# Side-chain choices for a nanobody against an Ilyomonas limi protein

The target is a T9SS type A sorting domain-containing protein from Ilyomonas limi.

Target sequence: MSWRYVKPDSVSVTQVPASKLTAPLSYSNNTFSIYPNPATAVLHIQNSGKATFILTDQSGKRLLTKTIEGNGDLNVANVPAGAYYITNATTKTTQKIVITK

Starting nanobody, numbered sequentially along the chain: QVKLQQSGGGLVQPGGSLRLSCAASESVSGVLIMGWYRQAPGNQRELVATITRGDPPEYADSVKGRFTISRDNAKNTVYLQMNNLEPGDTAVYYCNLFSISEEYGPRDYWGQGTQVTVSS

The predicted pose of the binder on its target:
Amino acid sequence: MSWRYVKPDSVSVTQVPASKLTAPLSYSNNTFSIYPNPATAVLHIQNSGKATFILTDQSGKRLLTKTIEGNGDLNVANVPAGAYYITNATTKTTQKIVITK
Amino acid sequence: QVKLQQSGGGLVQPGGSLRLSCAASESVSGVLIMGWYRQAPGNQRELVATITRGDPPEYADSVKGRFTISRDNAKNTVYLQMNNLEPGDTAVYYCNLFSISEEYGPRDYWGQGTQVTVSS
């Protein structure tokens, strides 16, 4: 079974039925904390260990990526106002963030 | 519905190699992370390798230097090349695709699992 992936028009994707999943990816509560929310210029990330954090818009477009060990900051001063997701790429833990100006 | 179809597992002697494939049945908008996980009997599912757009792949310490994740964006396929296999690599291997979209937000998709057995 082979097919080609073309990016722009896949808005109707639905989740695979729960019977195809065995356990949540991240059973550990290795969540991270972010503040402030809303943010204007800087997101402060509190995390244990080393992880790569990805800021995306609501369509999944990557805006910023940063690898952080422990606590760190993400400069969002040049990110337009709006709603975004920030994801720990290792644990797949994702949080919403609002950026205001 | 999106399905992740896996192939390429099997039985192999120690020191051998296998290549796992995982193909999505249709386009998935907003794909951010693709990866491979494994679960041996009696154990929790553990991360093996991940790949994101534009970043180097990440690997579990136990497989570094032996396993290589790669992707073919035109085929919506992710691969795991497994070299110098050891009995401890015996597990069911699952592929995973993580997306963010406006309609559904963050979402995981999982393959059906592929048995890999390393035994003399």

All structures and binding effects here are inferred by computation, not observed in experiments.

## The CDR loops and the target's strands

Step 1 checks isoleucine in place of the binder's Thr52 in silico, and it looks like an upgrade. The CDR2 threonine only grazes target Ile54 and Arg62, whereas isoleucine settles against target Thr52, Ile54 and Ala89. A greasier side chain probably suits this largely nonpolar patch, even though the pose shifts and binder Leu32 leaves target Thr87. This design becomes the reference, the best so far and the base for further mutations.

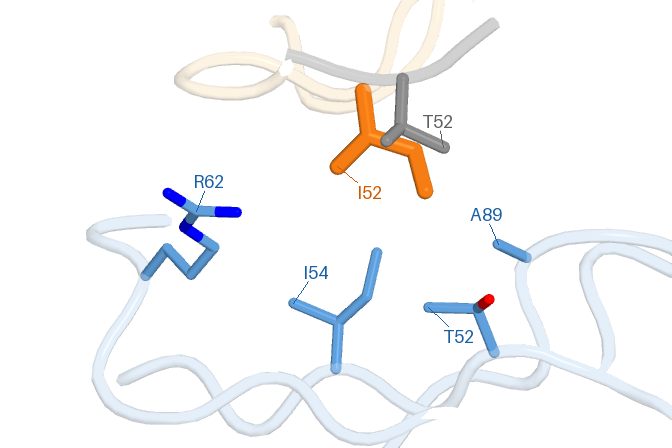
Isoleucine in place of binder Thr52 near target Thr52, Ile54, Arg62 and Ala89, with the old side chain gray, the new one orange and target residues blue. Throughout, dashed lines are the polar contacts of just the one model drawn; a bond that most other predictions lack is treated as absent in the text.

Step 2 pairs tyrosine in place of Phe98 with proline in place of Asp108, both in CDR3, and predicted affinity drops sharply. Tyrosine keeps the packing on target Thr87 and Lys92 and adds hydrogen bonds to Thr94 and the Lys92 backbone. Proline loses aspartate's faint contact with Lys92 and may strain the loop, but the pair can't be separated here. Neither is kept.

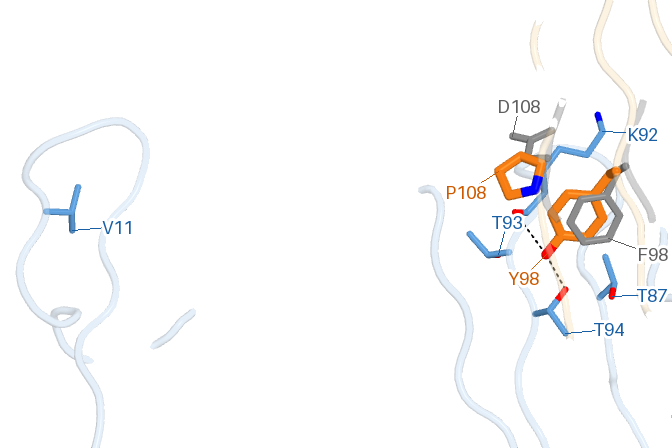
Tyrosine in place of Phe98 and proline in place of Asp108, with target Thr87, Lys92 and Thr94.

Step 3 assesses phenylalanine in place of Ile52 and histidine in place of Ile100; the modelled binder falls far short of the reference. No reliable pose emerges. Ile52 normally rests on the patch around target Ala89, and Ile100 on target Thr56, Gly60 and Tyr85, so either ring could be a poor fit.

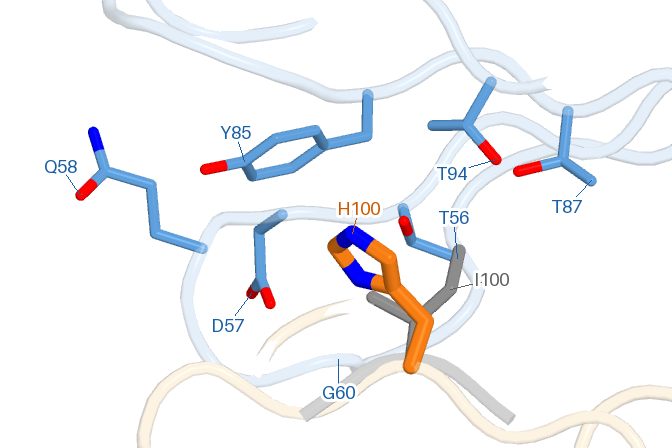
Histidine in place of Ile100, with target Thr56, Gly60 and Tyr85.

Step 4 puts isoleucine in place of Leu32 and tyrosine in place of Phe98, and computes as an upgrade. In CDR1, residue 32 moves from target Ile54 and Thr56 to Gly60 and Thr87. Tyr98 keeps the ring's packing on target Thr87 and Lys92 and adds a hydrogen bond to Thr94. Binder Ile100 also gains a backbone hydrogen bond with target Gly60.

Both mutations join the reference, with neither individually credited. Since tyrosine is tolerated here, proline becomes the likelier culprit in step 2.

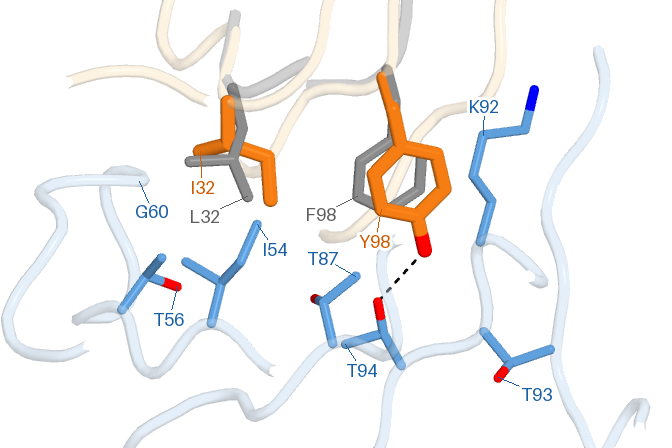
Isoleucine in place of Leu32 and tyrosine in place of Phe98, with target Ile54, Thr56, Gly60, Thr87, Lys92 and Thr94.

In step 5, tryptophan in place of Ile33 and leucine in place of Ile100 greatly weaken predicted affinity. The model can't place this binder confidently. Tryptophan may be too large for Ile33's spot against target Ile54 and Ala89, or leucine's different branching may upset the fit at Gly60 and Tyr85.

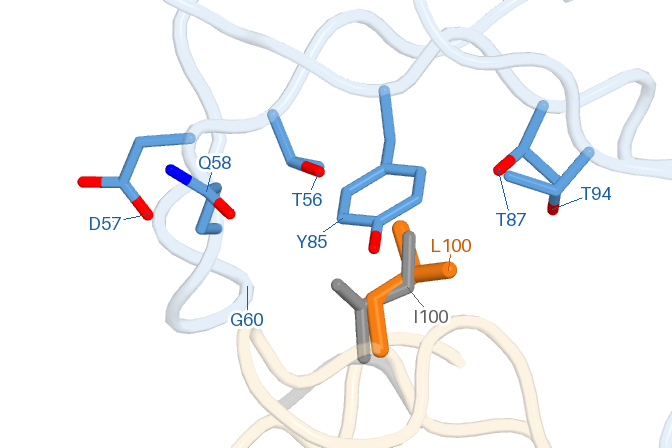
Leucine in place of Ile100, overlaid on the reference pose, with target Gly60 and Tyr85.

Step 6 assesses isoleucine in place of Tyr98 alone, and the prediction is far below the reference. Again there is no trustworthy pose. Isoleucine has neither a flat ring to lay against target Thr87 and Lys92 nor a hydroxyl for Thr94, suggesting that hydrophobicity alone isn't enough.

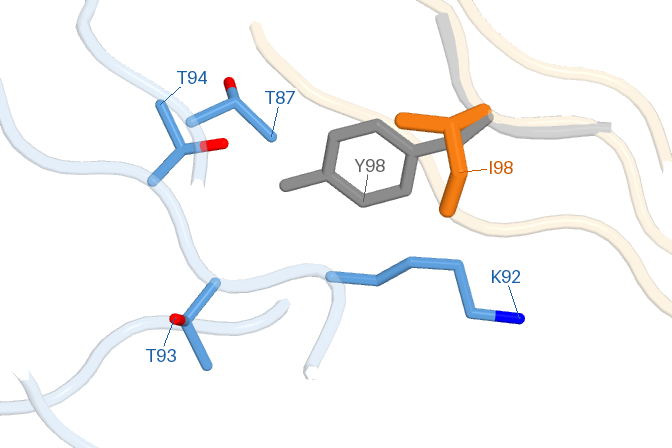
Isoleucine in place of Tyr98, overlaid on the reference pose, with target Thr87, Lys92 and Thr94.

## Around the target's Gln58 to Arg62 loop

Step 7 checks glutamate in place of Met34 with arginine in place of Glu102; in silico, it's an upgrade. Residue 34 has no consistent target contact before or after. Arg102, like the glutamate, packs on target Gln58 and Ser59 and bonds backbone to backbone with Gln58. The pose shifts, but these contacts don't explain the gain. Both mutations enter the reference.

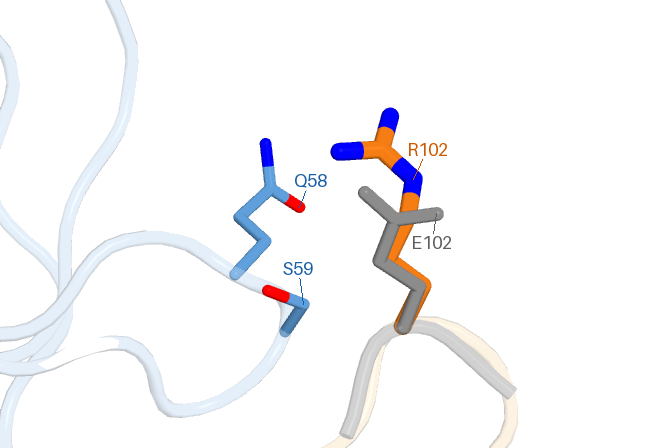
Arginine in place of Glu102 beside target Gln58 and Ser59, with the old binder overlaid on the new pose.

With lysine in place of Glu26 and alanine in place of Ile100, step 8 is expected to bind much more weakly. Residue 26 stays off the interface. Alanine still touches target Tyr85 but loses both the packing and the backbone bond at Gly60. Binder Ile32 slides back to target Ile54 and Thr56, and binder Ile52 leaves Ala89. The smaller residue at 100 plausibly lets the interface slip, though it isn't tested alone.

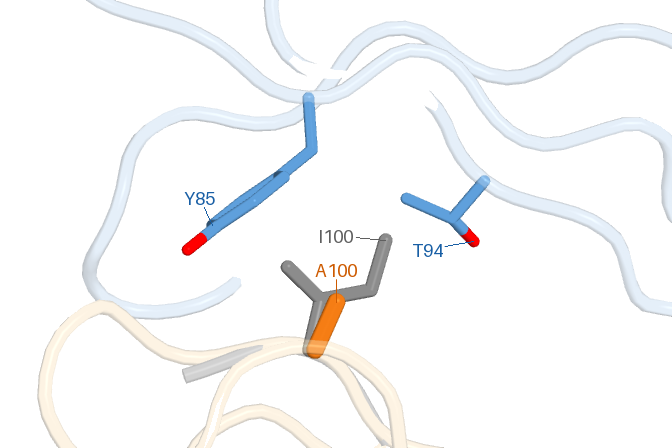
Alanine in place of Ile100 near target Tyr85 and Thr94, with the old binder overlaid on the new pose.

Step 9 assesses leucine in place of Gly30 and aspartate in place of Gly54, and the model puts it far behind the reference. Gly30 skims target Ser59 and Gly60, and leucine only skims Ser59. Asp54 turns a marginal contact with target Arg62 into a salt bridge. Meanwhile the binder loses its Ile100 backbone bond, Arg102's packing on Ser59 and Asn96's packing on Lys92, which may outweigh the new charge pair.

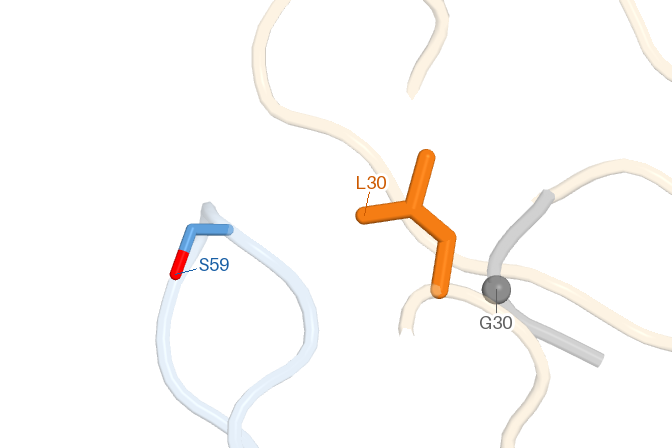
Leucine in place of Gly30, with target Ser59.

Step 10, histidine in place of Gly30 plus threonine in place of Arg102, looks like a downgrade in silico. Histidine packs on target Ser59 and hydrogen-bonds to its backbone. Threonine keeps the backbone pairing with target Gln58 and adds another bond to that backbone, but gives up arginine's packing. The Ile100 bond to Gly60 goes again, so the new bonds seem to come at the expense of the existing fit.

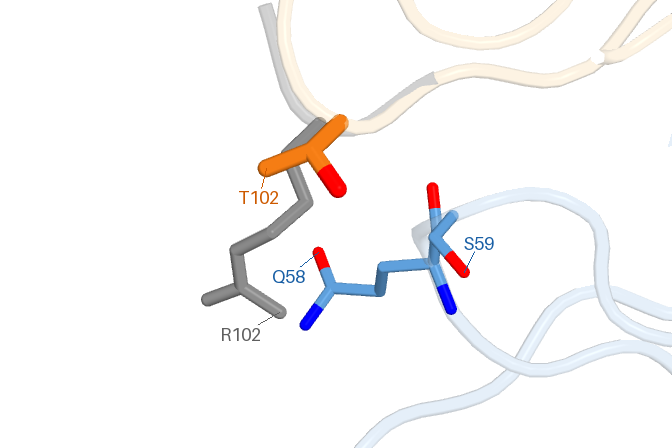
Threonine in place of Arg102, with target Gln58 and Ser59.

In step 11, glutamate in place of Gly30 by itself weakens predicted affinity. It packs on target Gly60, but the Ile100 backbone bond disappears, as does Arg102's packing on Gln58 and Ser59. Every side chain tried at 30 coincides with losing that bond, so glycine probably leaves the room CDR3 needs to meet this loop.

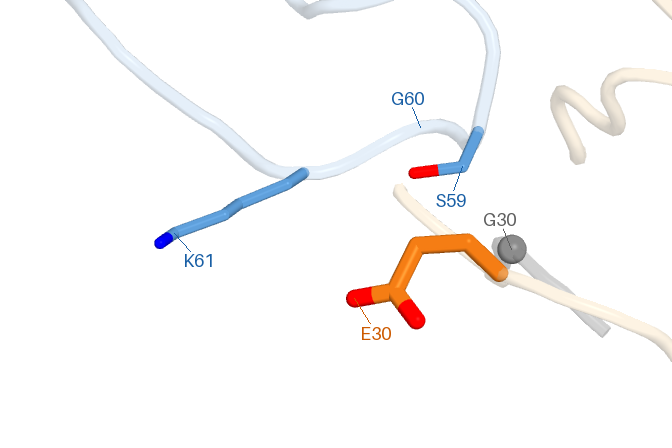
Glutamate in place of Gly30, with target Ser59, Gly60 and Lys61.

## The Lys92 patch and the neighboring loop

Step 12 assesses tyrosine in place of Asn96 and tryptophan in place of Tyr98; the computed result is far worse than the reference. No dependable pose is found. Asn96 normally packs on and hydrogen-bonds to target Lys92, right beside Tyr98, and enlarging both may overcrowd that lysine.

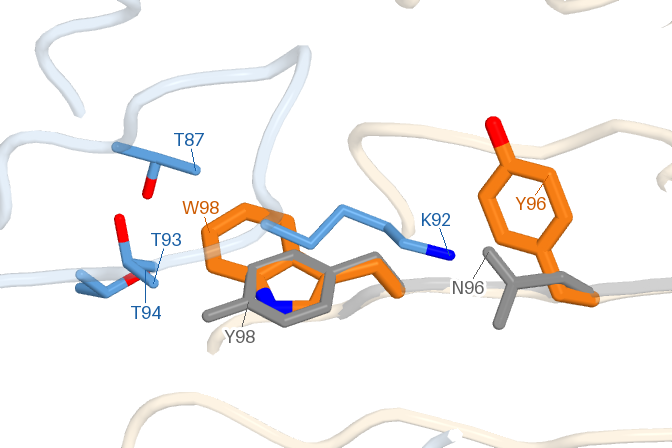
Tyrosine in place of Asn96 and tryptophan in place of Tyr98, overlaid on the reference pose, with target Thr87, Lys92 and Thr94.

Step 13 checks serine in place of Tyr98, a large modelled downgrade. Serine hardly reaches target Lys92 and loses Thr87 and Thr94. Binder Ile33 and framework Tyr37 now pack on the lysine, but Tyr37 loses its hydrogen bond to it. A hydroxyl without the ring's reach and surface apparently won't do.

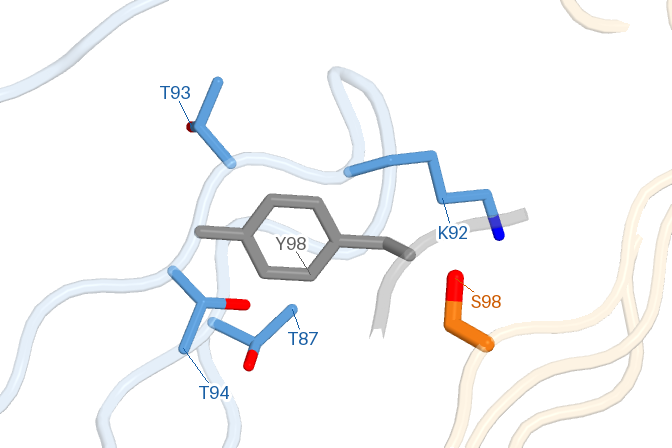
Serine in place of Tyr98, with target Thr87, Lys92 and Thr94.

In step 14, arginine in place of Tyr98 and tyrosine in place of Arg102 cut predicted affinity severely. The pose is too uncertain to read contacts from. Trading the ring for a positive charge beside target Lys92 could be unfavorable, though the change next to Gln58 and Ser59 may also contribute.

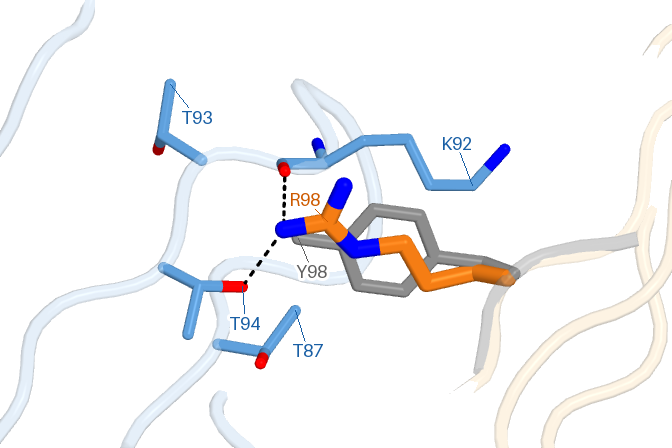
Arginine in place of Tyr98, with target Thr87, Lys92 and Thr94.

Step 15 assesses glutamate in place of Asp55 and lysine in place of Asn96, and is predicted to trail the reference by a wide margin. Glutamate preserves the salt bridge to target Arg62 and adds packing on Thr65. Lys96 only brushes target Lys92, and the hydrogen bonds from both residue 96 and Tyr37 are gone. Repulsion between the lysines is a reasonable suspect.

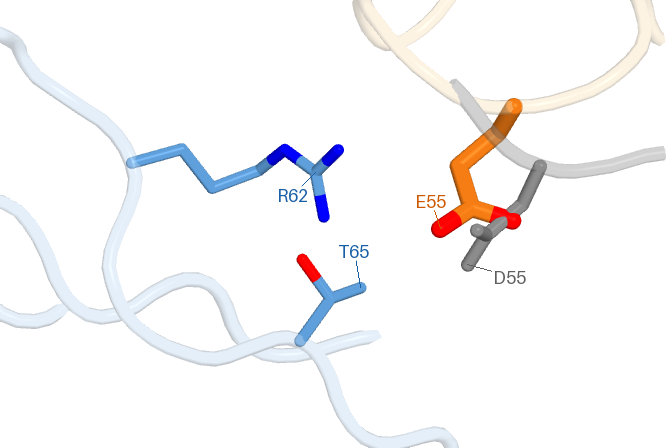
Glutamate in place of Asp55, with target Arg62 and Thr65.

Step 16 checks arginine in place of Tyr98 with glycine in place of Ser101, and it models as a steep downgrade. Arginine packs on target Lys92 and hydrogen-bonds to its backbone and to Thr94, but misses Thr87. Residue 101, only lightly touching target Gln58 and Ser59 before, now just grazes Gln58. The Ile100 backbone bond is lost, along with some packing by Asn96 and Arg102. Polar contacts seem a poor substitute for the ring, although glycine may share the blame.

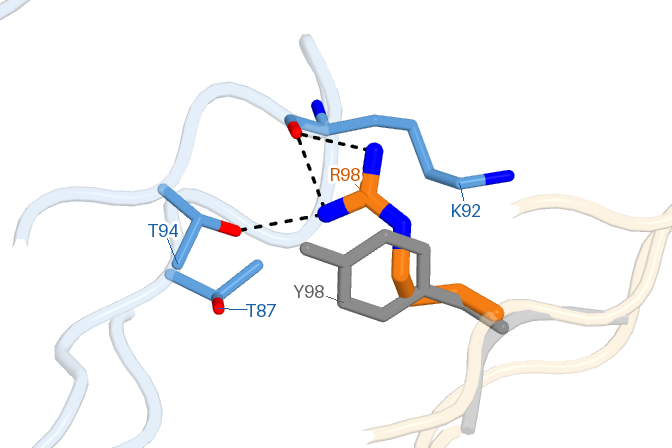
Arginine in place of Tyr98 near target Thr87, Lys92 and Thr94, with the old binder overlaid on the new pose.

In step 17, serine in place of Gly54 and glycine in place of Ser101 lower predicted affinity. Residue 54 stays at the fringe of target Arg62, and residue 101 again loses its light touch on Ser59. The Ile100 backbone bond and Arg102's packing both go. Glycine may loosen CDR3, but neither mutation is isolated.

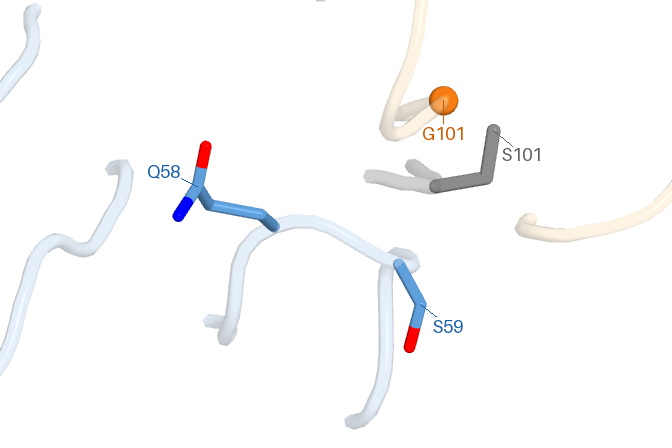
Glycine in place of Ser101, with target Gln58 and Ser59.

## What this target wants

The best design is the reference from step 7, predicted to bind far better than the start, with a confidently modelled interface. It carries Ile32, Glu34, Ile52, Tyr98 and Arg102.

Its sequence: QVKLQQSGGGLVQPGGSLRLSCAASESVSGVIIEGWYRQAPGNQRELVATIIRGDPPEYADSVKGRFTISRDNAKNTVYLQMNNLEPGDTAVYYCNLYSISREYGPRDYWGQGTQVTVSS

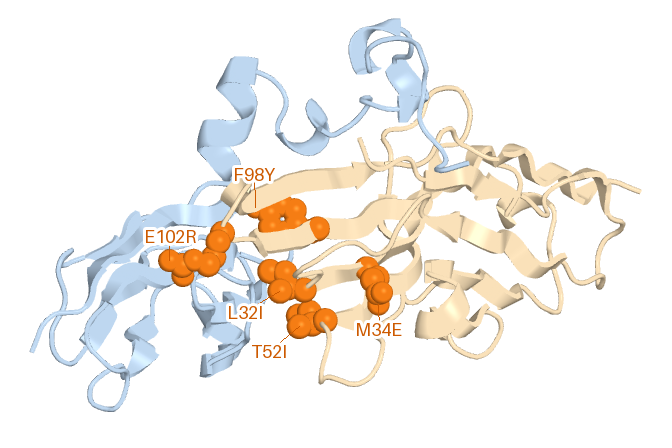
The whole final complex, with the target pale blue, the binder pale orange and side chains that differ from the start as orange spheres.

The predictions favor branched hydrophobic residues on the target's strands: binder Ile52 and Ile33 over target Ile54 and Ala89, and binder Ile32 against Thr87 and the loop's Gly60. Position 98 prefers a single aromatic ring against target Thr87 and Lys92, with tyrosine also reaching Thr94. Neutral polar partners for that lysine come from binder Asn96 and Tyr37, while acidic Asp55 pairs with target Arg62.

Along the target's loop, the favored CDR3 makes backbone bonds from Ile100 to Gly60 and from Arg102 to Gln58, with Ile100 and Pro106 covering target Tyr85. Every replacement of Ile100 scores far worse, though always alongside another mutation.

The predictions argue against side chains at binder position 30, nonaromatic residues at 98 and, less certainly, extra bulk or positive charge beside target Lys92. They also give little reward for a new hydrogen bond or salt bridge when CDR3 loses its backbone pairing with Gly60.